Scientist: The target is a glyoxalase from Bacteroidota, possibly just one domain: MTFEKLVPNIFYVDINDGLKFFVDCLDFEIGYDEIKSKNPFCVLEKDGLRINLFQNAELAKEHYPEF

The starting antibody Fv, numbered sequentially along each chain, is: VH: EVQLEESGPELVRPGTSVKISCKASGYTSTFYYIGWVKQRPGHGFEWIGDIDMSDRDTTNNEKFRGKAILTADTSSSTAYMQLSSLTSEDSAVYFCARIVGGIFMVIYWGQGTSVTVSS VL: DIVLTQAAFSNPVTLGASASISCRSSKSVKKILIFSGFYWYLQKPGQSPQLLIYQVSNLWSGAPDRFSGSGSGTDFTLRISRVEAEDVGVYYCAQKDDGLFTFGGGTKLEIK

The predicted pose of the binder on its target:
């Protein structure tokens, strides 16, 4: 099995929390975004790393349940 | 502003090859793909394949295996498609298009390159 | 392979009226989580295709807000409110499955 490209999809209740973490704190750059969409998303990149952030409260809670 | 500029029209003879270019501008990221699409009357659009502009990795439609070869020069942000062993069935308009990495959205399209294969 | 079927022509519409364009897929279009590889494009006369709708119903930020998309499974619809002269052209549905990006045959919108 060969892993050439891994592009994680990360779900947030509020996508701005993800932007604060990845863009403001970790210096990722926005490669593309649809922030005004009814389903906001961003494609981020840094040093060959690629991640996608999505705003979706249901999926964010499903993946990160309350403790 | 993102723009894709394709090379000019081609009038070529059967059995020869042609190479079409697609230059991307107005985009600072190297994380995108350039896809290629064939349009003929009566056949609609056919996806040929795409190339990752970051590492030149390609994905190819089996229908075009051996017909179309996708390459890129990332230093000039230019993708290429070479069509070989041309026949009249290769006469078409060929578009390049920018694909957003990671979610496969085809957004920006070149103006199209007309290829006419004439005996 | 998946085949997308569209009627070649819509009924001509009056400026300012609503129009609908249908697309039928030969197989159910997959939806994984929020991801569905279904799109609508417009090719105006003499122009390159223009994205309108992605993921079935999301309006692309560069498209006019009078366009909307809906559907699931095998049946999909593009709706145009308040048709304008600039909306003349051929509308294509498209889908991305596990290996191929495929297009419908296109539906020509005409103004009467």
């Amino acid at each position: 099995m060969t892993f050439e490209k891994l592009v994680p999809n990360i779900f947030y209740v509020d996508i701005n929390d993800g932007l604060k973490f990845f863009v403001d704190c970790l210096d990722f750059e926005i490669g593309y975004d649809e922030i005004k969409s009814k389903n906001p998303f961003c494609v981020l990149e840094k040093d060959g790393l690629r991640i996608n952030l999505f705003q979706n409260a249901e999926l964010a809670k499903e993946h990160y349940p309350e403790f | 502003e993102v723009q894709l500029e394709e090379s000019g029209p081609e009038l070529v003879r059967p059995g020869t090859s042609v190479k079409i270019s697609c230059k991307a501008s107005g985009y600072t990221s190297t994380f995108y793909y350039i896809g290629w699409v064939k349009q003929r009357p009566g056949h609609g659009f056919e996806w040929i394949g795409d190339i990752d502009m970051s590492d030149r990795d390609t994905t190819n439609n089996e229908k075009f295996r051996g017909k179309a070869i996708l390459t890129a020069d990332t230093s000039s942000s230019t993708a290429y498609m070479q069509l070989s062993s041309l026949t009249s069935e290769d006469s078409a308009v060929y578009f390049c298009a920018r694909i957003v990495g990671g979610i496969f959205m085809v957004i920006y399209w070149g103006q199209g390159t007309s290829v006419t294969v004439s005996s | 392979d998946i085949v997308l079927t569209q009627a070649a022509f819509s009924n001509p519409v009056t400026l300012g009226a609503s129009a609908s364009i249908s697309c039928r897929s030969s197989k159910s279009v997959k939806k994984i989580l929020i991801f569905s590889g279904f799109y609508w494009y417009l090719q105006k006369p003499g122009q390159s295709p223009q994205l309108l709708i992605y993921q079935v119903s999301n309006l692309w930020s560069g498209a006019p807000d009078r366009f909307s998309g809906s559907g699931s499974g095998t049946d999909f619809t593009l709706r145009i409110s308040r048709v304008e002269a600039e909306d003349v052209g051929v509308y294509y549905c498209a889908q991305k499955d596990d290996g191929l990006f495929t297009f419908g045959g296109g539906t020509k919108l005409e103004i009467k």

All structures and outcomes here are computed rather than measured, so real binding may differ.

The first round makes HC Asp57Glu and Ile107Ala, with LC Asn58Phe and Trp60Tyr. On the target, Asp57 pairs with Lys5, Ile107 packs against Tyr32, Asn58 hydrogen-bonds to Asn39, and Trp60 to Tyr32 and Glu34. What happens?

Colleague: It is a predicted loss. HC Glu57 keeps the salt bridge, but Ala107 hardly reaches target Tyr32, and both LC replacements trade hydrogen bonds for packing, which may explain it.

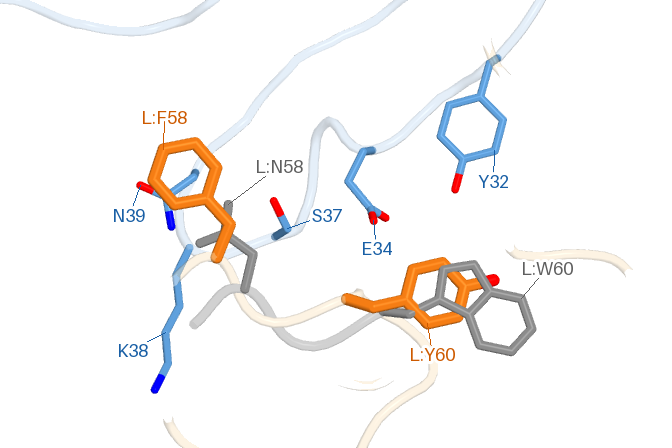
LC Trp60Tyr and Asn58Phe near target Tyr32, Glu34 and Asn39, with old side chains gray, new ones orange and target residues blue. Here and below, any dashes link polar atoms that lie close in one sampled model; the text counts only contacts that most of the models share.

Scientist: What about HC Ser29His and Val100Trp, with LC Phe35Ser and Trp60His? Ser29 hydrogen-bonds to target Glu45, Val100 and Trp60 contact target Tyr32, and Phe35 covers target Asn9, Phe11 and Phe54.

Colleague: That scores far below the start, with no reliable pose. Removing a ring from an aromatic patch could hurt, as could added bulk elsewhere.

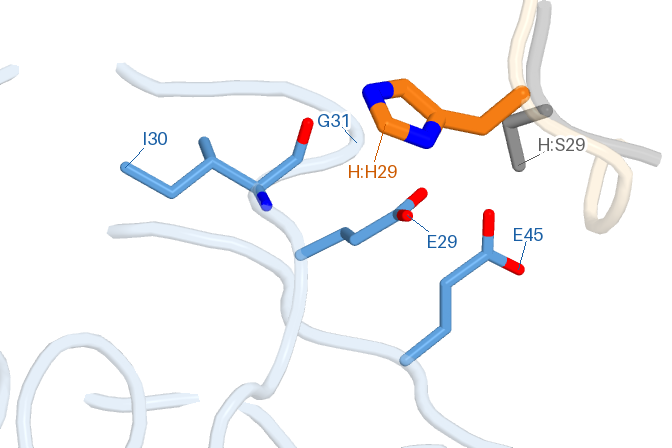
HC Ser29His near target Glu29 and Glu45.

Scientist: Next come HC Phe31Tyr, Ile103Val and Ile107Leu, with LC Trp60Tyr. Phe31 rests on target Glu45 and Arg50, and Ile103 on target Phe41 and Phe54.

Colleague: A predicted gain makes this the running best. HC Tyr31 adds a hydrogen bond to the backbone of target Gly48, Val103 and Leu107 preserve the greasy packing, and LC Tyr60 makes only light contact. The new hydroxyl plausibly helps, though it isn't isolated.

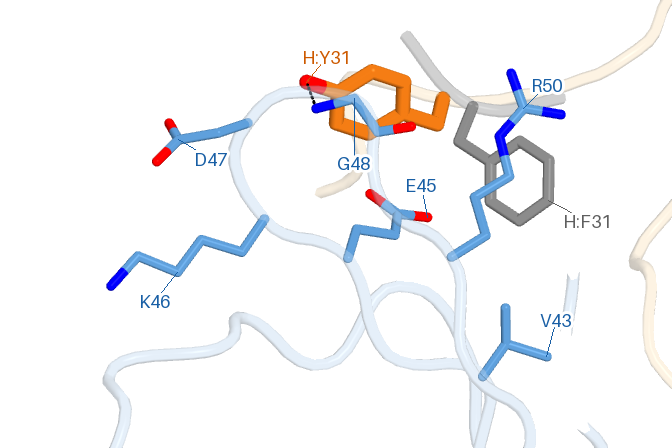
HC Phe31Tyr near target Glu45, Gly48 and Arg50.

Scientist: And HC Ser54Gly with LC Lys96Arg? Ser54, in CDR-H2, hydrogen-bonds to target Arg50, while Lys96 has no stable contact.

Colleague: It scores above the running best, so both carry forward. HC Gly54 only grazes Arg50, and LC Arg96 makes no lasting contact. However, HC Thr30 gains hydrogen bonds to target Glu45 and Arg50, and HC Tyr31 leaves target Gly48 for Val43. Glycine may let neighboring CDR-H1 settle differently.

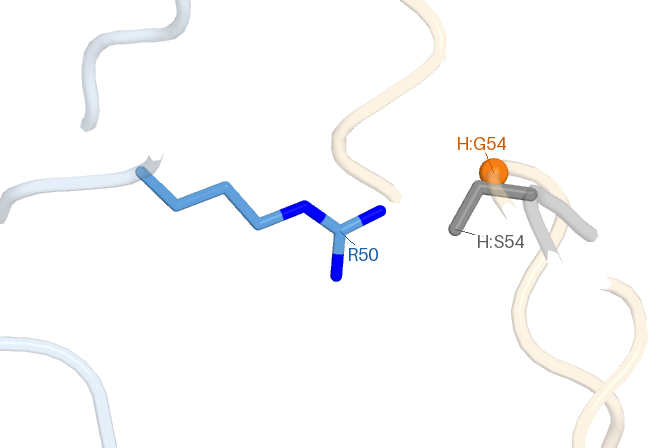
HC Ser54Gly beside target Arg50.

Scientist: Now take HC Thr28Phe, Tyr33Arg and Val100Ile, with LC Tyr54Phe. On the target, Thr28 brushes Glu29, Tyr33 hydrogen-bonds to Arg50, Val100 touches Tyr32 and Phe41, and framework Tyr54 touches Phe41.

Colleague: The predicted loss is large. LC Phe54 keeps its packing, but HC Ile100 retains only target Tyr32, HC Phe28 and Arg33 find no partner, and HC Thr30 loses its backbone bonds. Arg33 may be repelled by target Arg50.

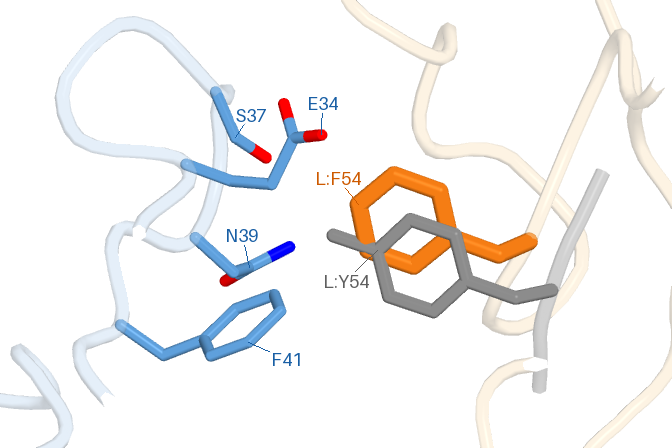
LC Tyr54Phe near target Glu34 and Phe41.

Scientist: How about HC Asp52Tyr and Gly102Ile, with LC Leu59His and Ser61His? Asp52 pairs with target Arg50, and Gly102 skims target Val43, Asn52 and Phe54. Leu59 grazes target Glu34, which Ser61 hydrogen-bonds.

Colleague: They score far below the running best, and the pose is uncertain. The salt bridge is necessarily gone, and isoleucine may not fit so close to the target's strands.

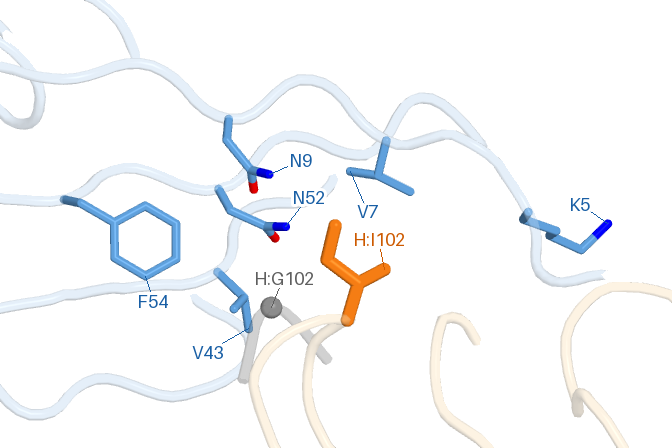
HC Gly102Ile, laid onto the earlier design's pose, near target Val43, Asn52 and Phe54.

Scientist: Suppose we make HC Tyr31Phe and LC Arg96Tyr. Tyr31 now lies along target Val43, Leu44, Glu45 and Arg50 and hydrogen-bonds to target Asn52. Arg96 has no steady partner.

Colleague: The pair brings a predicted loss. HC Phe31 still packs but cannot make the Asn52 bond, again suggesting that the hydroxyl matters. LC Tyr96 forms no stable contact, though it could act indirectly.

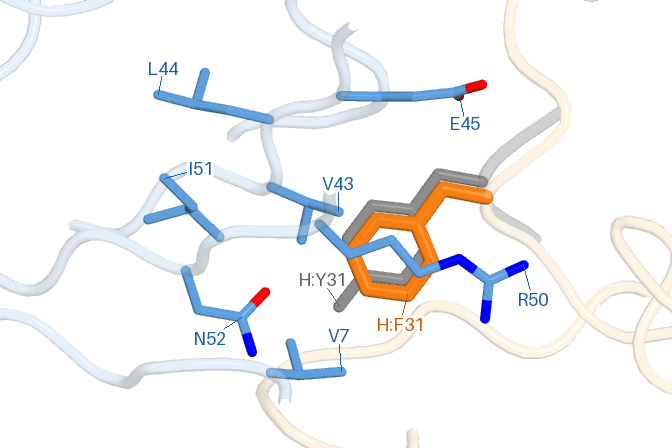
HC Tyr31Phe near target Val43, Glu45, Arg50 and Asn52.

Scientist: What of HC Tyr31Thr, at that same spot, with HC Gly54Lys, where glycine just brushes target Arg50?

Colleague: This scores below the running best. HC Thr31 hydrogen-bonds to target Glu45 but misses Val43, Leu44 and Asn52, probably being too short. HC Lys54 adds little contact and brings a positive charge near Arg50.

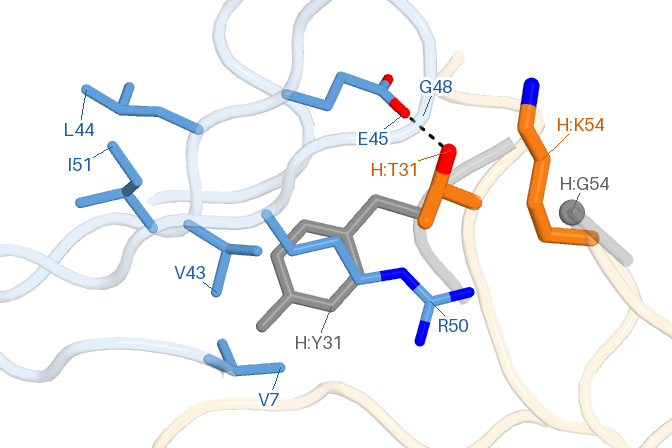
HC Tyr31Thr and Gly54Lys near target Val43, Glu45 and Arg50.

Scientist: Then there are HC Ser29Thr and Thr30Ser. Both old residues hydrogen-bond to target Glu45, and Thr30's backbone also bonds to target Arg50.

Colleague: The prediction is about level, so the running best stays. HC Ser30 keeps those bonds, so the methyl seems dispensable. HC Thr29 exchanges its bond for packing on target Glu29 and Gly31.

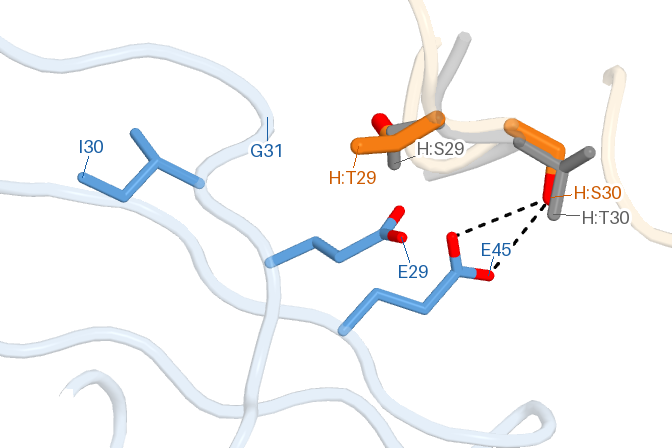
HC Ser29Thr and Thr30Ser near target Glu29, Gly31 and Glu45.

Scientist: And HC Val100Asn with LC Arg96Tyr? Val100, in CDR-H3, packs against target Tyr32 and Phe41, while Arg96 lacks a partner.

Colleague: A large predicted loss follows, without a dependable pose. Arg96Tyr featured in a milder loss earlier, so suspicion falls on placing a polar amide against two aromatic rings.

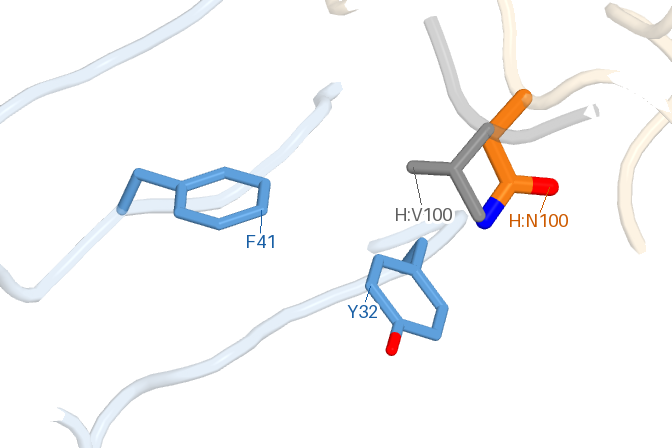
HC Val100Asn near target Tyr32 and Phe41.

Scientist: Consider HC Gly102Glu and LC Phe35Arg. The glycine skims the target's strands, and the phenylalanine covers target Asn9, Phe11 and Phe54.

Colleague: That lands far below the running best. HC Glu102 only grazes target Val7, Asn9 and Asn52, LC Arg35 loses the patch, and HC Thr30 loses its hydrogen bonds. Charges seem ill suited to this uncharged surface.

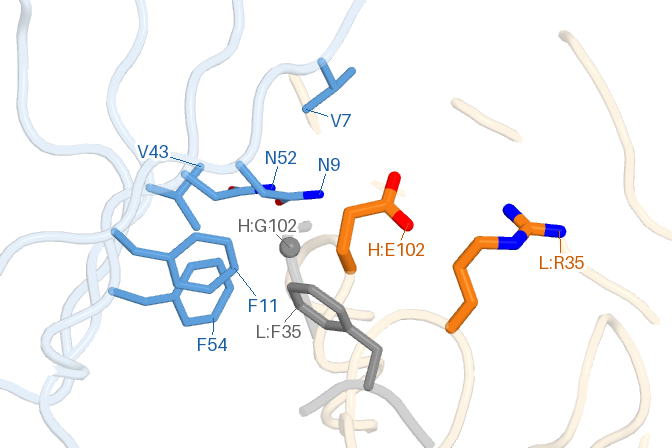
HC Gly102Glu and LC Phe35Arg near target Asn9, Phe11, Asn52 and Phe54.

Scientist: What about HC Tyr27Gln and LC Phe101Tyr? Tyr27 rests on target Gly31, and Phe101 has no stable contact.

Colleague: It is a predicted gain, and both join the running best. HC Gln27 hardly meets Gly31, LC Tyr101 has no partner, and HC Tyr31 gains a backbone bond to target Glu45. CDR-H1 may sit better, but the replaced residues' own contacts don't explain the result.

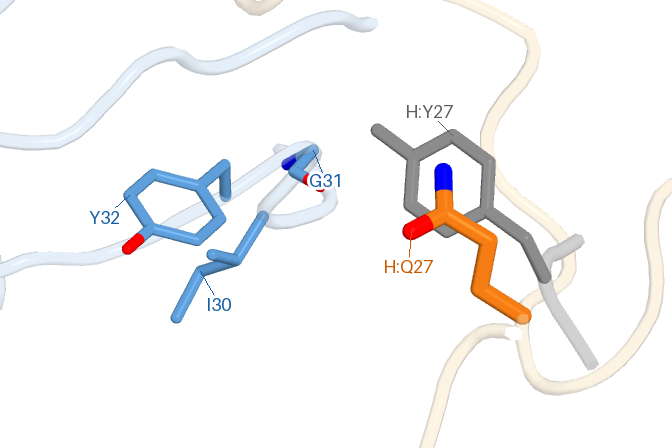
HC Tyr27Gln near target Ile30, Gly31 and Tyr32.

Scientist: Now take HC Thr28Ser and Tyr31His, with LC Leu59Ile and Tyr60Asp. Thr28 hydrogen-bonds to target Glu29, and Tyr31 to target Glu45 and Asn52. Leu59 brushes target Glu34, and Tyr60 packs against it.

Colleague: The predicted loss is large, and no pose is trustworthy. LC Asp60 may repel Glu34, and HC His31 may lack tyrosine's reach.

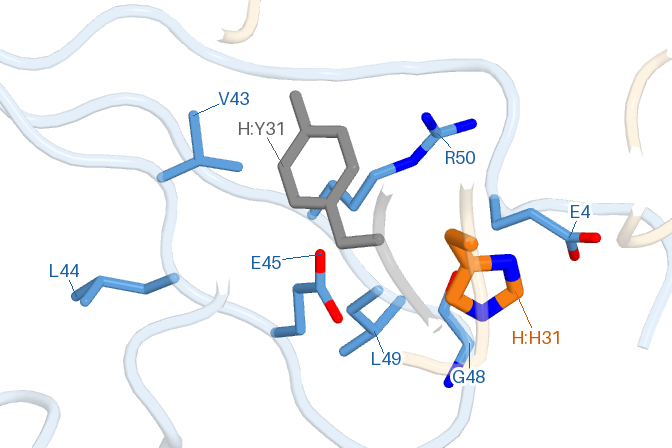
HC Tyr31His near target Val43, Glu45 and Arg50.

Scientist: How do HC Gly54Ser and LC Tyr60Val fare? Gly54 grazes target Arg50, and Tyr60 leans on target Glu34.

Colleague: They score far below the running best. HC Ser54 regains its Arg50 bond, yet HC Thr28 and Ser29 let go of target Glu29, and LC Val60 hardly reaches Glu34. One restored bond may not repay the contacts lost.

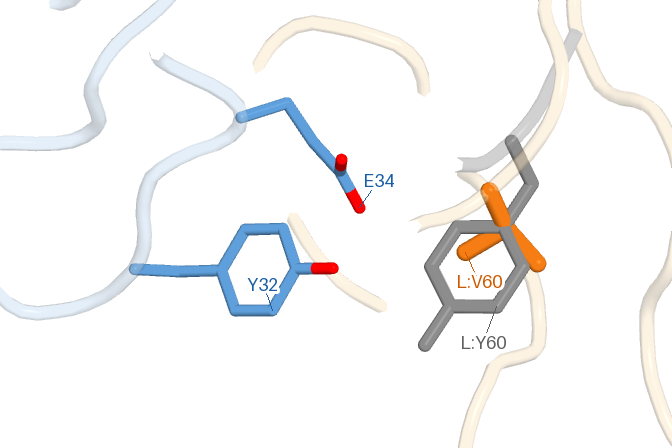
LC Tyr60Val near target Tyr32 and Glu34.

Scientist: And HC Gly54Ser, beside target Arg50 again, with HC Tyr31Phe, where tyrosine bonds to target Glu45 and Asn52?

Colleague: That gives a large predicted loss. HC Phe31 lacks both bonds, Ser54 only brushes Arg50, and the contacts with target Glu29 vanish again. Both rounds restoring serine share that change, suggesting glycine helps CDR-H1 stay seated.

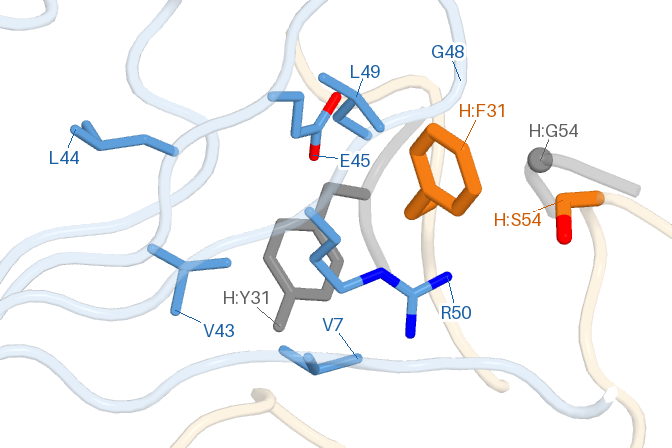
HC Tyr31Phe and Gly54Ser near target Val43, Glu45 and Arg50.

Scientist: What about HC Ser29Gln, Gly102Ile and Val103Trp, with LC Ser61Tyr? On the target, Ser29 bonds to Glu29 and Glu45, Gly102 skims the strands, Val103 packs against Phe41 and Phe54, and Ser61 bonds to Glu34.

Colleague: It scores far below the running best, with no convincing pose. Every replacement adds bulk, so crowding is plausible, though no single one can be blamed.

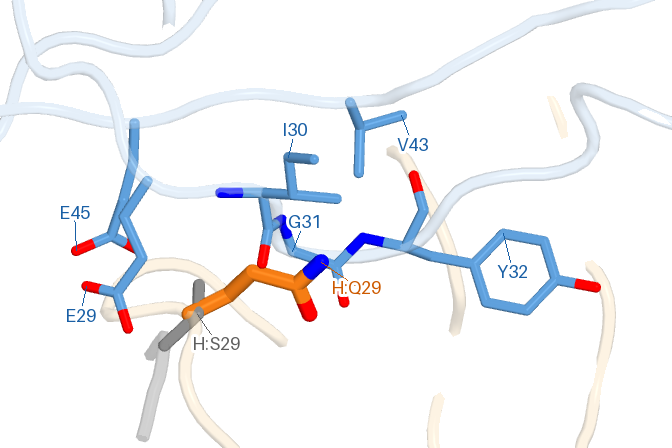
HC Ser29Gln, laid onto the earlier design's pose, near target Glu29 and Glu45.

Scientist: Which design is best overall?

Colleague: The one carrying HC Tyr27Gln, Phe31Tyr, Ser54Gly, Ile103Val and Ile107Leu, with LC Trp60Tyr, Lys96Arg and Phe101Tyr. It scores far above the start, with a confidently predicted interface: VH: EVQLEESGPELVRPGTSVKISCKASGQTSTYYYIGWVKQRPGHGFEWIGDIDMGDRDTTNNEKFRGKAILTADTSSSTAYMQLSSLTSEDSAVYFCARIVGGVFMVLYWGQGTSVTVSS VL: DIVLTQAAFSNPVTLGASASISCRSSKSVKKILIFSGFYWYLQKPGQSPQLLIYQVSNLYSGAPDRFSGSGSGTDFTLRISRVEAEDVGVYYCAQRDDGLYTFGGGTKLEIK

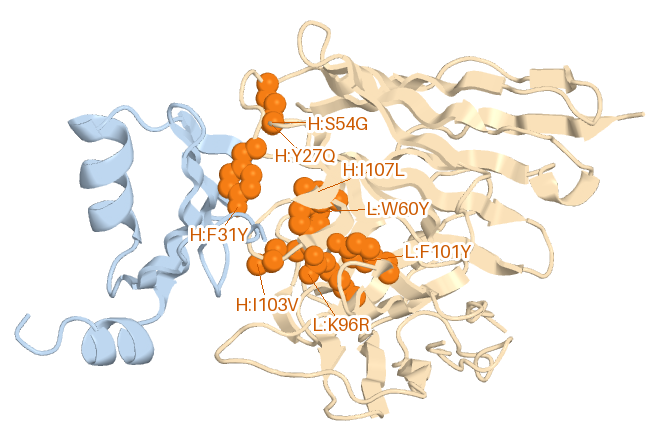
The whole final complex, with the target pale blue, the binder pale orange and side chains that differ from the start as orange spheres.

Scientist: So what does this target want from a binder?

Colleague: The predictions favor hydrophobic cover for its aromatic residues: HC Val100, Val103, Met105 and Leu107 over target Tyr32, Phe41 and Phe54, and LC Leu33, Ile34 and Phe35 around target Phe11.

They also favor small hydroxyl residues at HC 28 to 30 along target Glu29 and Glu45, and tyrosine at HC 31, reaching target Asn52. HC Asp52 and Asp55 pair with target Lys5, while HC Asp52 and Tyr33 hold target Arg50. LC Tyr60 and Ser61 meet target Glu34.

Glycine is favored at HC 54 and 102. Avoid bulk at those tight spots, polar or charged groups against the aromatic patches, and like charges near target Arg50 or Glu34, bearing in mind that these lessons come from replacements made in combination.